The target is a helix-turn-helix DNA binding domain protein from Zitchvirus, possibly just one domain of it.

Target sequence: MPACTSCGEKIIFATTANGKQMPVDELPNMTKGNQRLVRLDDGLWGAESLGAVAAQQARDAGELLYLSHFATCPRGPAHRRR

Starting minibinder: NMSPQEKWNEFMRIMEDIVDIVKKLGLSPSERNKAKKVLADIGDKMGFDYPKKDFDDMFDEMVQ

In silico complex, binder last:
Amino acid sequence: MPACTSCGEKIIFATTANGKQMPVDELPNMTKGNQRLVRLDDGLWGAESLGAVAAQQARDAGELLYLSHFATCPRGPAHRRR
Amino acid sequence: NMSPQEKWNEFMRIMEDIVDIVKKLGLSPSERNKAKKVLADIGDKMGFDYPKKDFDDMFDEMVQ
């Protein structure tokens, strides 16, 4: 199960439009979420970044949106997990 | 070939080590900015993508 080794929170590695990986929190964030997760043809996750207006509109319409883990990592006991 | 999970584990370890050095040496804001840019470049070369603000805020919190 993917997780951040620094904080232990569950994360998803989603492929971005640039072909890179974004660590995304498994739990949606309906206040600030700006990443749309989509299921790709290979069964992996893709991430599409939404601008602030589009993200607010999507959340208002009930779509679940997510945040990069960089935005939420509590960064505490990370040093003990080397 | 490293998996995304293995790359994430390694990137976080590198970041923690650099943050520890920044704090122990009391690096200046200018020196902290240079360290942040090096880490961002490493993350990019390891194949990670993320909003710059999210990374910057995380680093800034870690070095407090």

All structures here are computational predictions, and the outcomes come from scoring their interfaces rather than from measurement.

The first mutant, W8M/P51L, is inferior to the starting design by the score. Trp8, in the binder's first helix, lies against the target's Cys4, Phe13, Pro23, His69 and Phe70, and methionine reaches all of these but Cys4. In the binder's loop, replacing Pro51 with leucine gives up a contact with target Met22 for only glancing ones. Binder Asp54 also loses its hydrogen bond to target Ser68, and binder Phe55 comes off target Phe70. A flexible chain may fill the site at position 8 less well than a ring, or the loop may need proline's rigidity. The start remains the working design.

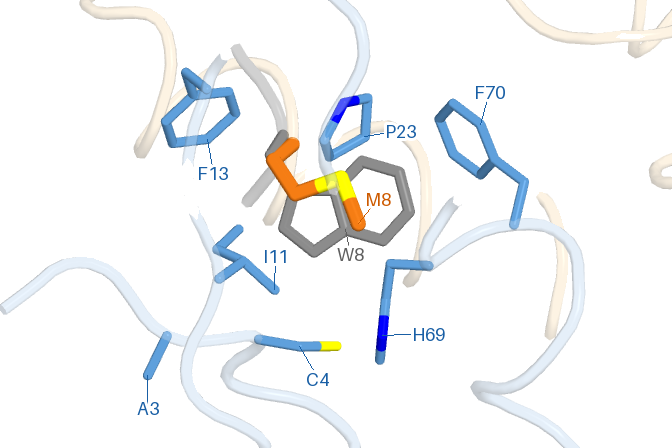
W8M near target Cys4, Phe13, Pro23, His69 and Phe70, with the old side chain in gray, the new one in orange and target residues in blue. Throughout, dashed lines are the polar contacts of just the one model drawn; the discussion ignores those that don't recur across predictions.

G47W/F55D is predicted to diminish binding sharply. In the working design, loop residue Gly47 makes a backbone-to-backbone hydrogen bond with target Gln21, and Phe55 in helix 3 rests on target Phe70. The mutant cannot be placed reliably on the target, so its contacts are unknown. Tryptophan could strain a loop shaped around glycine, and aspartate puts a charge where two aromatic rings met. Either could be responsible.

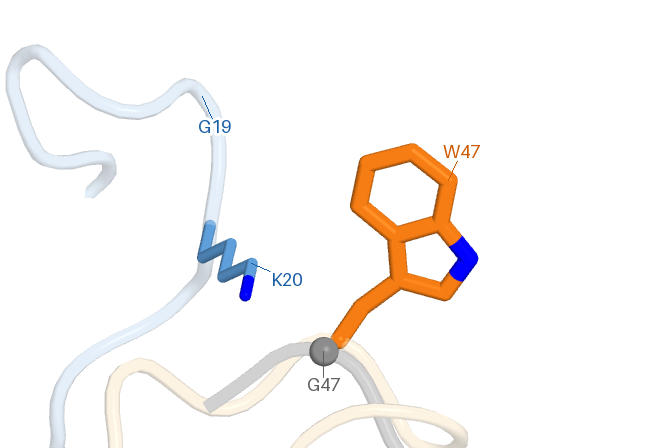
G47W beside target Gly19 and Lys20.

E16K/D54S scores as far inferior to the working design. Both original side chains hydrogen bond to target serines, Glu16 in helix 1 to Ser6 and Asp54 in helix 3 to Ser68, and Asp54 also touches target Phe70 and Ala71. The prediction gives no trustworthy arrangement for the new complex. A lysine side chain cannot accept a hydrogen bond as glutamate does, and serine is shorter than aspartate, so both polar links are plausibly at risk.

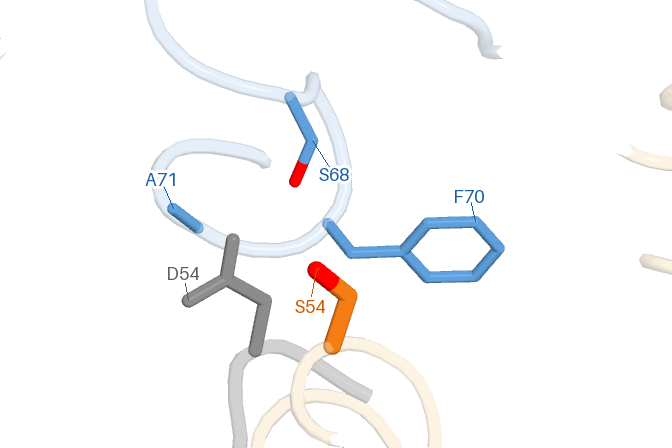
D54S laid onto the earlier design's pose, with target Ser68, Phe70 and Ala71.

The pair Q5S/D49E is predicted to be harmless, though no improvement. In helix 1, Ser5 keeps the contact with target Phe13 but loses glutamine's hydrogen bond to the backbone of target Ala3. In the loop, Glu49 preserves aspartate's hydrogen bonds to target Thr16, Asn18 and the Gln21 backbone, and adds packing against Asn18. The site evidently has room for a longer acid. Small gains and losses may cancel, or both substitutions may be neutral, and neither is kept at this point.

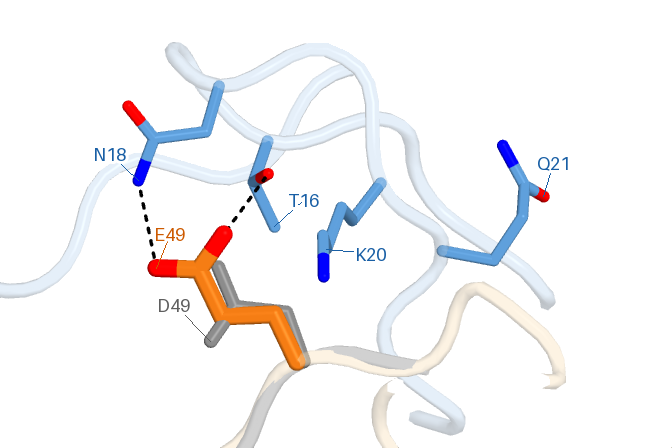
D49E among target Thr16, Asn18, Lys20 and Gln21.

With Y50I/D54W, predicted binding is greatly diminished. Ile50 in the loop still touches target Phe70, as tyrosine did. Trp54 lies against that residue too and hydrogen bonds to its backbone, but gives up aspartate's contacts with target Ser68 and Ala71. The whole binder shifts: its Trp8 leaves target Cys4 and His69, and its Phe11 leaves target Phe70. Making room for the bulky indole may displace helix 1, although the substitution at position 50 could contribute.

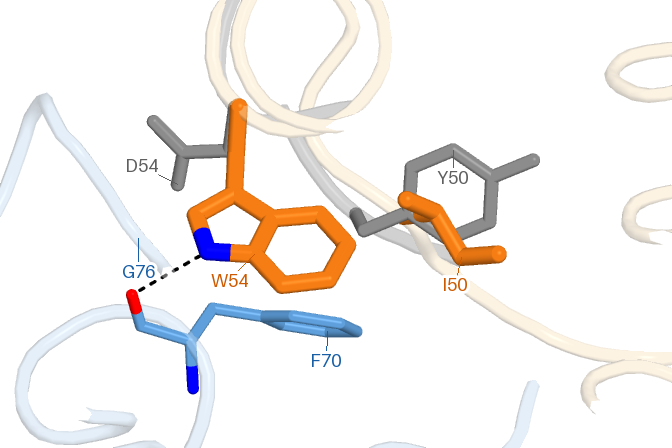
D54W and Y50I near target Phe70 and Gly76, with the old binder laid onto the new pose.

D20W/D49T is predicted to be harmful. Asp20 in helix 1 only grazes target His79, and tryptophan there finds no lasting partner. Binder Thr49 retains the backbone bond to target Gln21 and picks up a contact with target Met22, but the hydrogen bonds to target Thr16 and Asn18 disappear. Since glutamate preserved those bonds, this site seems to prefer a carboxylate, though a cost from Trp20 cannot be excluded.

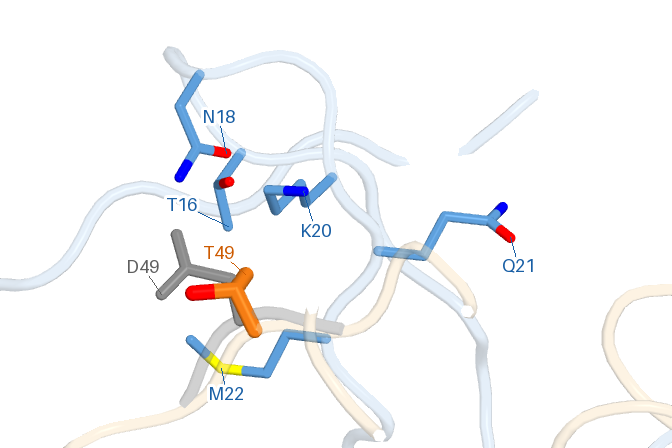
D49T with target Thr16, Asn18, Lys20, Gln21 and Met22.

By the score, Q5D/F11W, with both substitutions in helix 1, is inferior. Asp5 touches target Pro2 and Phe13 but lacks the hydrogen bond to target Ala3. Trp11 meets target Phe70 just as phenylalanine did, so its extra bulk finds no new partner. Serine at position 5 lost the same hydrogen bond with no net penalty, and here binder Glu16 even gains a salt bridge to target Arg75. The contacts therefore do not readily explain the decline.

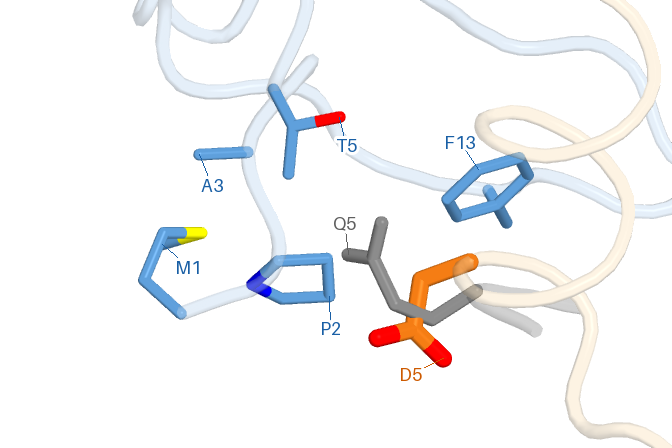
Q5D near target Pro2, Ala3, Thr5 and Phe13.

The mutant D17Y/G47T is predicted to diminish binding. Position 17 in helix 1 has no consistent contact with the target as either residue, and binder Thr47 keeps the backbone hydrogen bond to target Gln21. No lost contact accounts for the result. One possibility, consistent with the G47W mutant, is that the loop favors a backbone shape that is easy for glycine and awkward for larger residues.

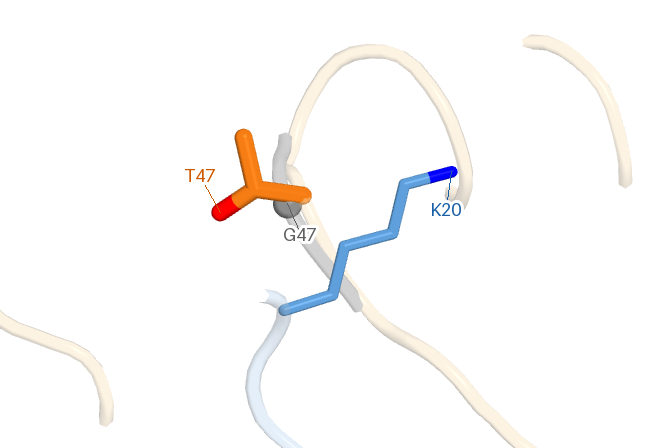
G47T next to target Lys20.

W8F/D49E is predicted to boost binding substantially, and it becomes the working design. Binder Phe8 keeps tryptophan's contacts with target Cys4, Phe13, Pro23 and Phe70, and exchanges His69 for Ile11. Binder Glu49 again holds its hydrogen bonds while adding packing on target Asn18, and binder Asp44 gains a backbone hydrogen bond with target Lys20.

D49E made no net difference when paired with Q5S, which hints that Phe8 matters, but neither substitution is tested alone and the gain belongs to the pair. A reasonable reading of position 8 is that this largely nonpolar patch suits a flat ring, which methionine lacks, and accommodates phenyl more comfortably than indole.

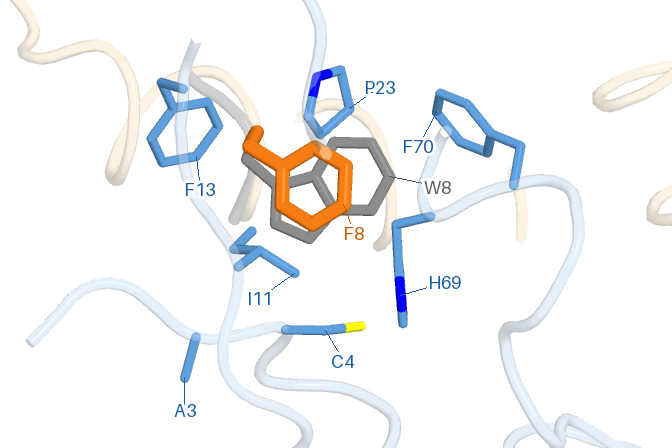
W8F among target Cys4, Ile11, Phe13, Pro23, His69 and Phe70.

P4V/Q5S, near the start of helix 1, is superior by the score to this new working design. Val4 keeps proline's contact with target Phe13 and also reaches target Gln21. Ser5 again gives up the bond to target Ala3, but binder Asn9 now hydrogen bonds to the backbones of target Ala3 and Thr5. Binder Phe8 meanwhile trades target Ile11 back for His69. Valine's branched side chain may cover the surface better, while the small serine may let Asn9 approach. Both substitutions are carried forward alongside W8F/D49E.

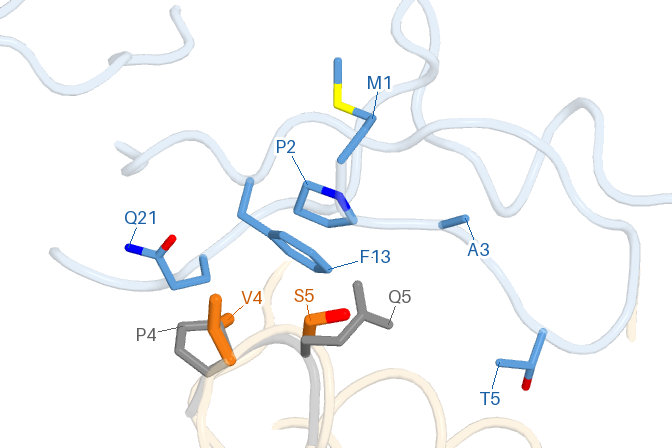
Q5S and P4V with target Ala3, Thr5, Phe13 and Gln21.

On that background, E16K/F55W is predicted to be very harmful. Binder Lys16 loses the hydrogen bond to target Ser6 and just brushes target Arg75, a like charge. Binder Trp55 fails to hold phenylalanine's contact with target Phe70, and its neighbor Asp54 lets go of target Ser68 and Phe70. Both mutants containing E16K fare badly, which suggests that a positive charge is unwelcome here, but each also alters helix 3, so the blame cannot be separated.

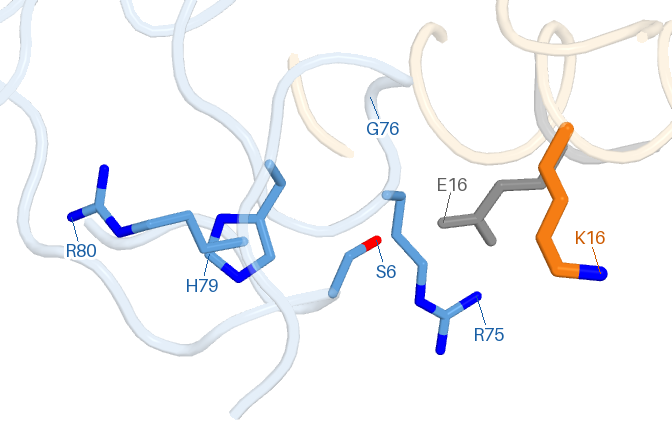
E16K near target Ser6, Arg75, His79 and Arg80.

D41S/Y50A leaves the score essentially unchanged and is not adopted. Position 41 in helix 2 makes no regular contact with the target before or after. Binder Ala50 still touches target Phe70, although binder Phe55 slips off it. The tyrosine ring appears dispensable, perhaps because the part of the residue nearest the backbone supplies the useful contact.

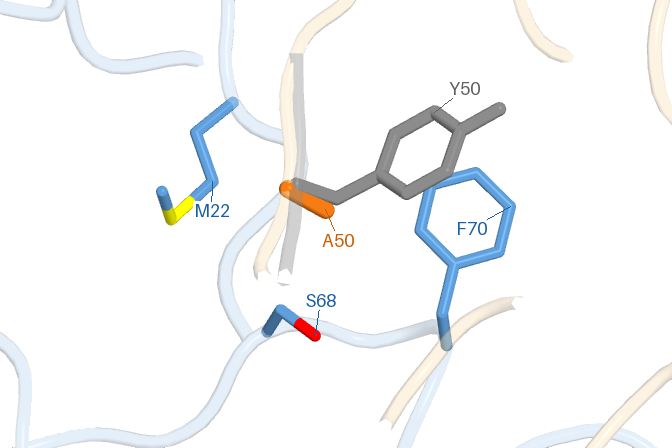
Y50A with target Met22, Ser68 and Phe70.

K34A/V38I, both in helix 2, is predicted to be harmless. Neither position engages the target with its old or new side chain, which probably explains why removing a charge and adding a little bulk matter so little. Binder Met12 gains a contact with target Phe70 without a clear benefit, and the working design stays as it is.

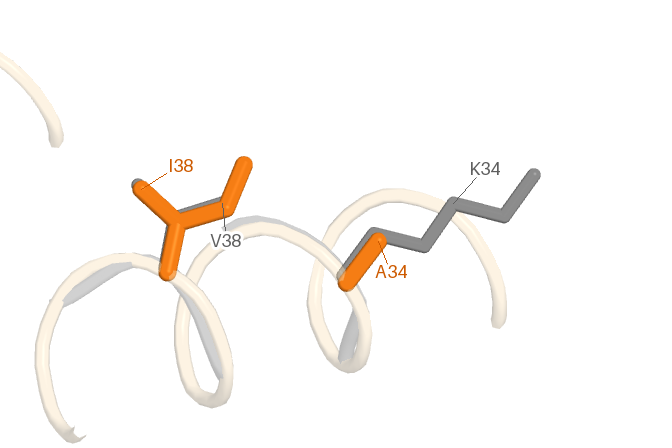
K34A and V38I, with no target residue close enough to be drawn.

F55V/Q64F comes out far inferior by the score. Binder Val55 still touches target Phe70, and Phe64, at the binder's previously unengaged C terminus, makes a backbone hydrogen bond with target Arg80. The binder loop's contacts change, however: Tyr50 leaves target Phe70, Pro51 moves from target Met22 to Phe70, and Glu49 swaps packing on target Asn18 for Met22. Aspartate, tryptophan and valine at position 55 all occur in much poorer mutants. Phenylalanine may be the size that braces helix 3 and the loop, though each of those mutants carries a second substitution.

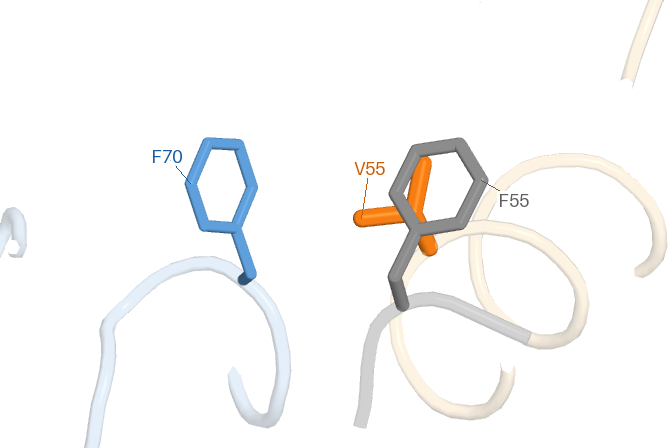
F55V beside target Phe70.

Predicted binding holds about steady with Y50A/K52E. Binder Ala50 again maintains the contact with target Phe70, while position 52 in helix 3 has no stable target partner with either charge. New contacts elsewhere, including binder Met58 against target Arg75, bring no evident advantage, so the pair is left behind.

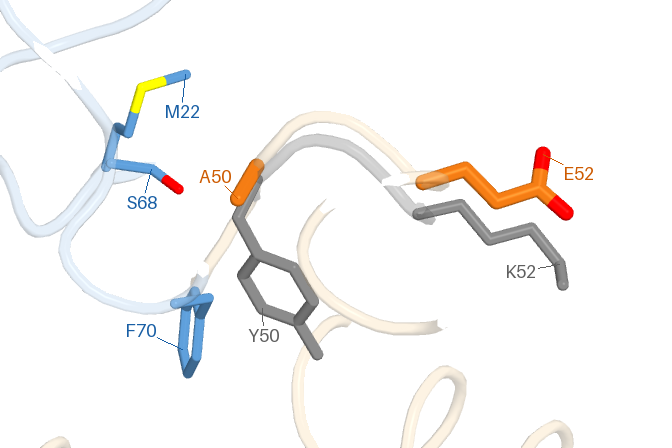
Y50A and K52E, shown with target Met22, Ser68 and Phe70.

K34A/Y50A scores about level with the working design and does not replace it. Binder Ala34 stays out of the interface, Ala50 touches target Phe70, and binder Phe55 again loses its contact with that ring. Since this loss is tolerated, any importance of Phe55 probably extends beyond touching the target, perhaps to packing within the binder.

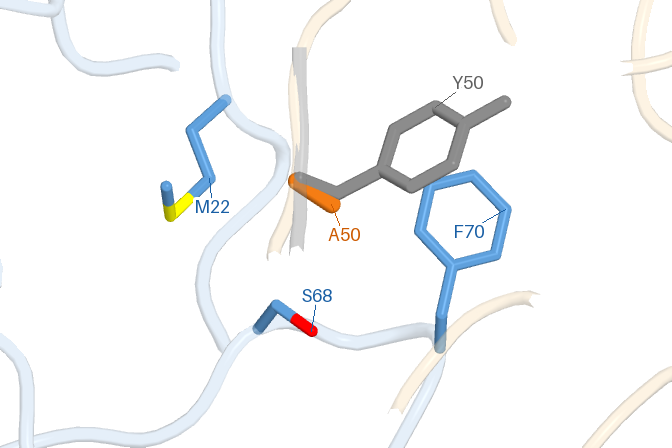
Y50A near target Met22, Ser68 and Phe70.

In helix 1, E10L/I18T is predicted to be neither helpful nor harmful. One substitution makes the helix more hydrophobic and the other more polar, but neither position has a persistent target contact in either form. Binder Met12 again reaches target Phe70 to little effect, and the working design is unchanged.

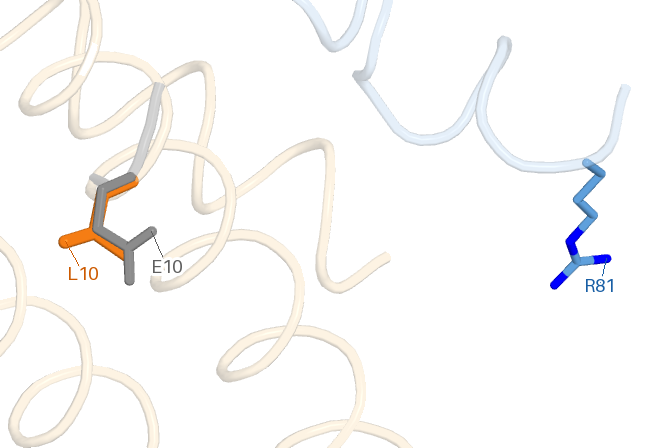
E10L with target Arg81.

M15V/Y50A is neutral by the score and is not kept. Met15 in helix 1 only skims target Phe70, and the shorter valine has no dependable contact at all. Binder Ala50 stays on target Phe70, joined by binder Met12, while binder Glu61 meets target Pro74. With Y50A tolerated beside four different partners, the case that its ring is unnecessary is fairly strong.

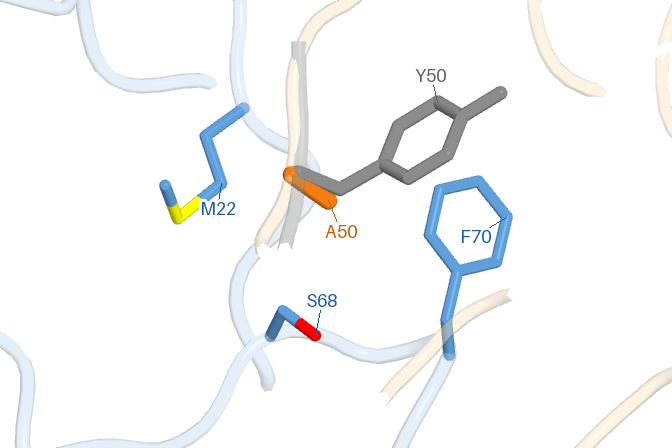
Y50A alongside target Met22, Ser68 and Phe70.

The best design overall is P4V/Q5S/W8F/D49E, which is far superior to the start by the score and has a confidently predicted interface.

Final sequence: NMSVSEKFNEFMRIMEDIVDIVKKLGLSPSERNKAKKVLADIGDKMGFEYPKKDFDDMFDEMVQ

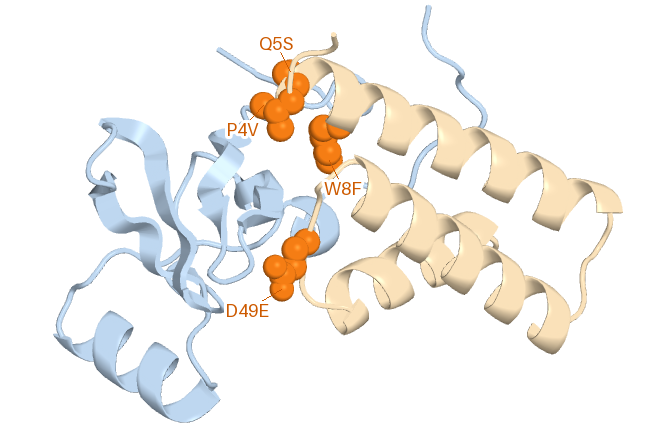
The whole final complex, with the target in pale blue, the binder in pale orange and the side chains that differ from the start as orange spheres.

For this target, the predictions favor a binder that covers two aromatic residues, Phe13 and Phe70, with well-fitted and mostly nonpolar side chains. Binder Phe8 touches both. The binder's Val4, Ser5 and Phe48 add to the cover on target Phe13, and its Phe11, Phe55 and Met58 gather around target Phe70. Phenylalanine is the favored residue among those tried at positions 8, 11 and 55, bearing in mind that every substitution was tested in a pair.

Around that core, the predictions favor acidic binder side chains: Glu49 for target Thr16 and Asn18, Asp54 for target Ser68, and Glu16 for target Ser6. Binder Asp44 and Glu61 form salt bridges with target Lys20 and Arg75, though neither was varied. The binder loop also pairs its backbone with target Gln21 through positions 47 and 49, and does best with glycine at 47.

The changes to avoid, judging from the poorer mutants, are a larger residue at binder position 47, lysine at 16, loss of the carboxylate at 49 or 54, and replacement of Phe55. No mutant that introduces tryptophan scores well, so bulk alone seems a poor strategy. Alanine at 50 and the substitutions tried at 10, 15, 18, 34, 38, 41 and 52 are tolerated but offer no predicted gain in binding.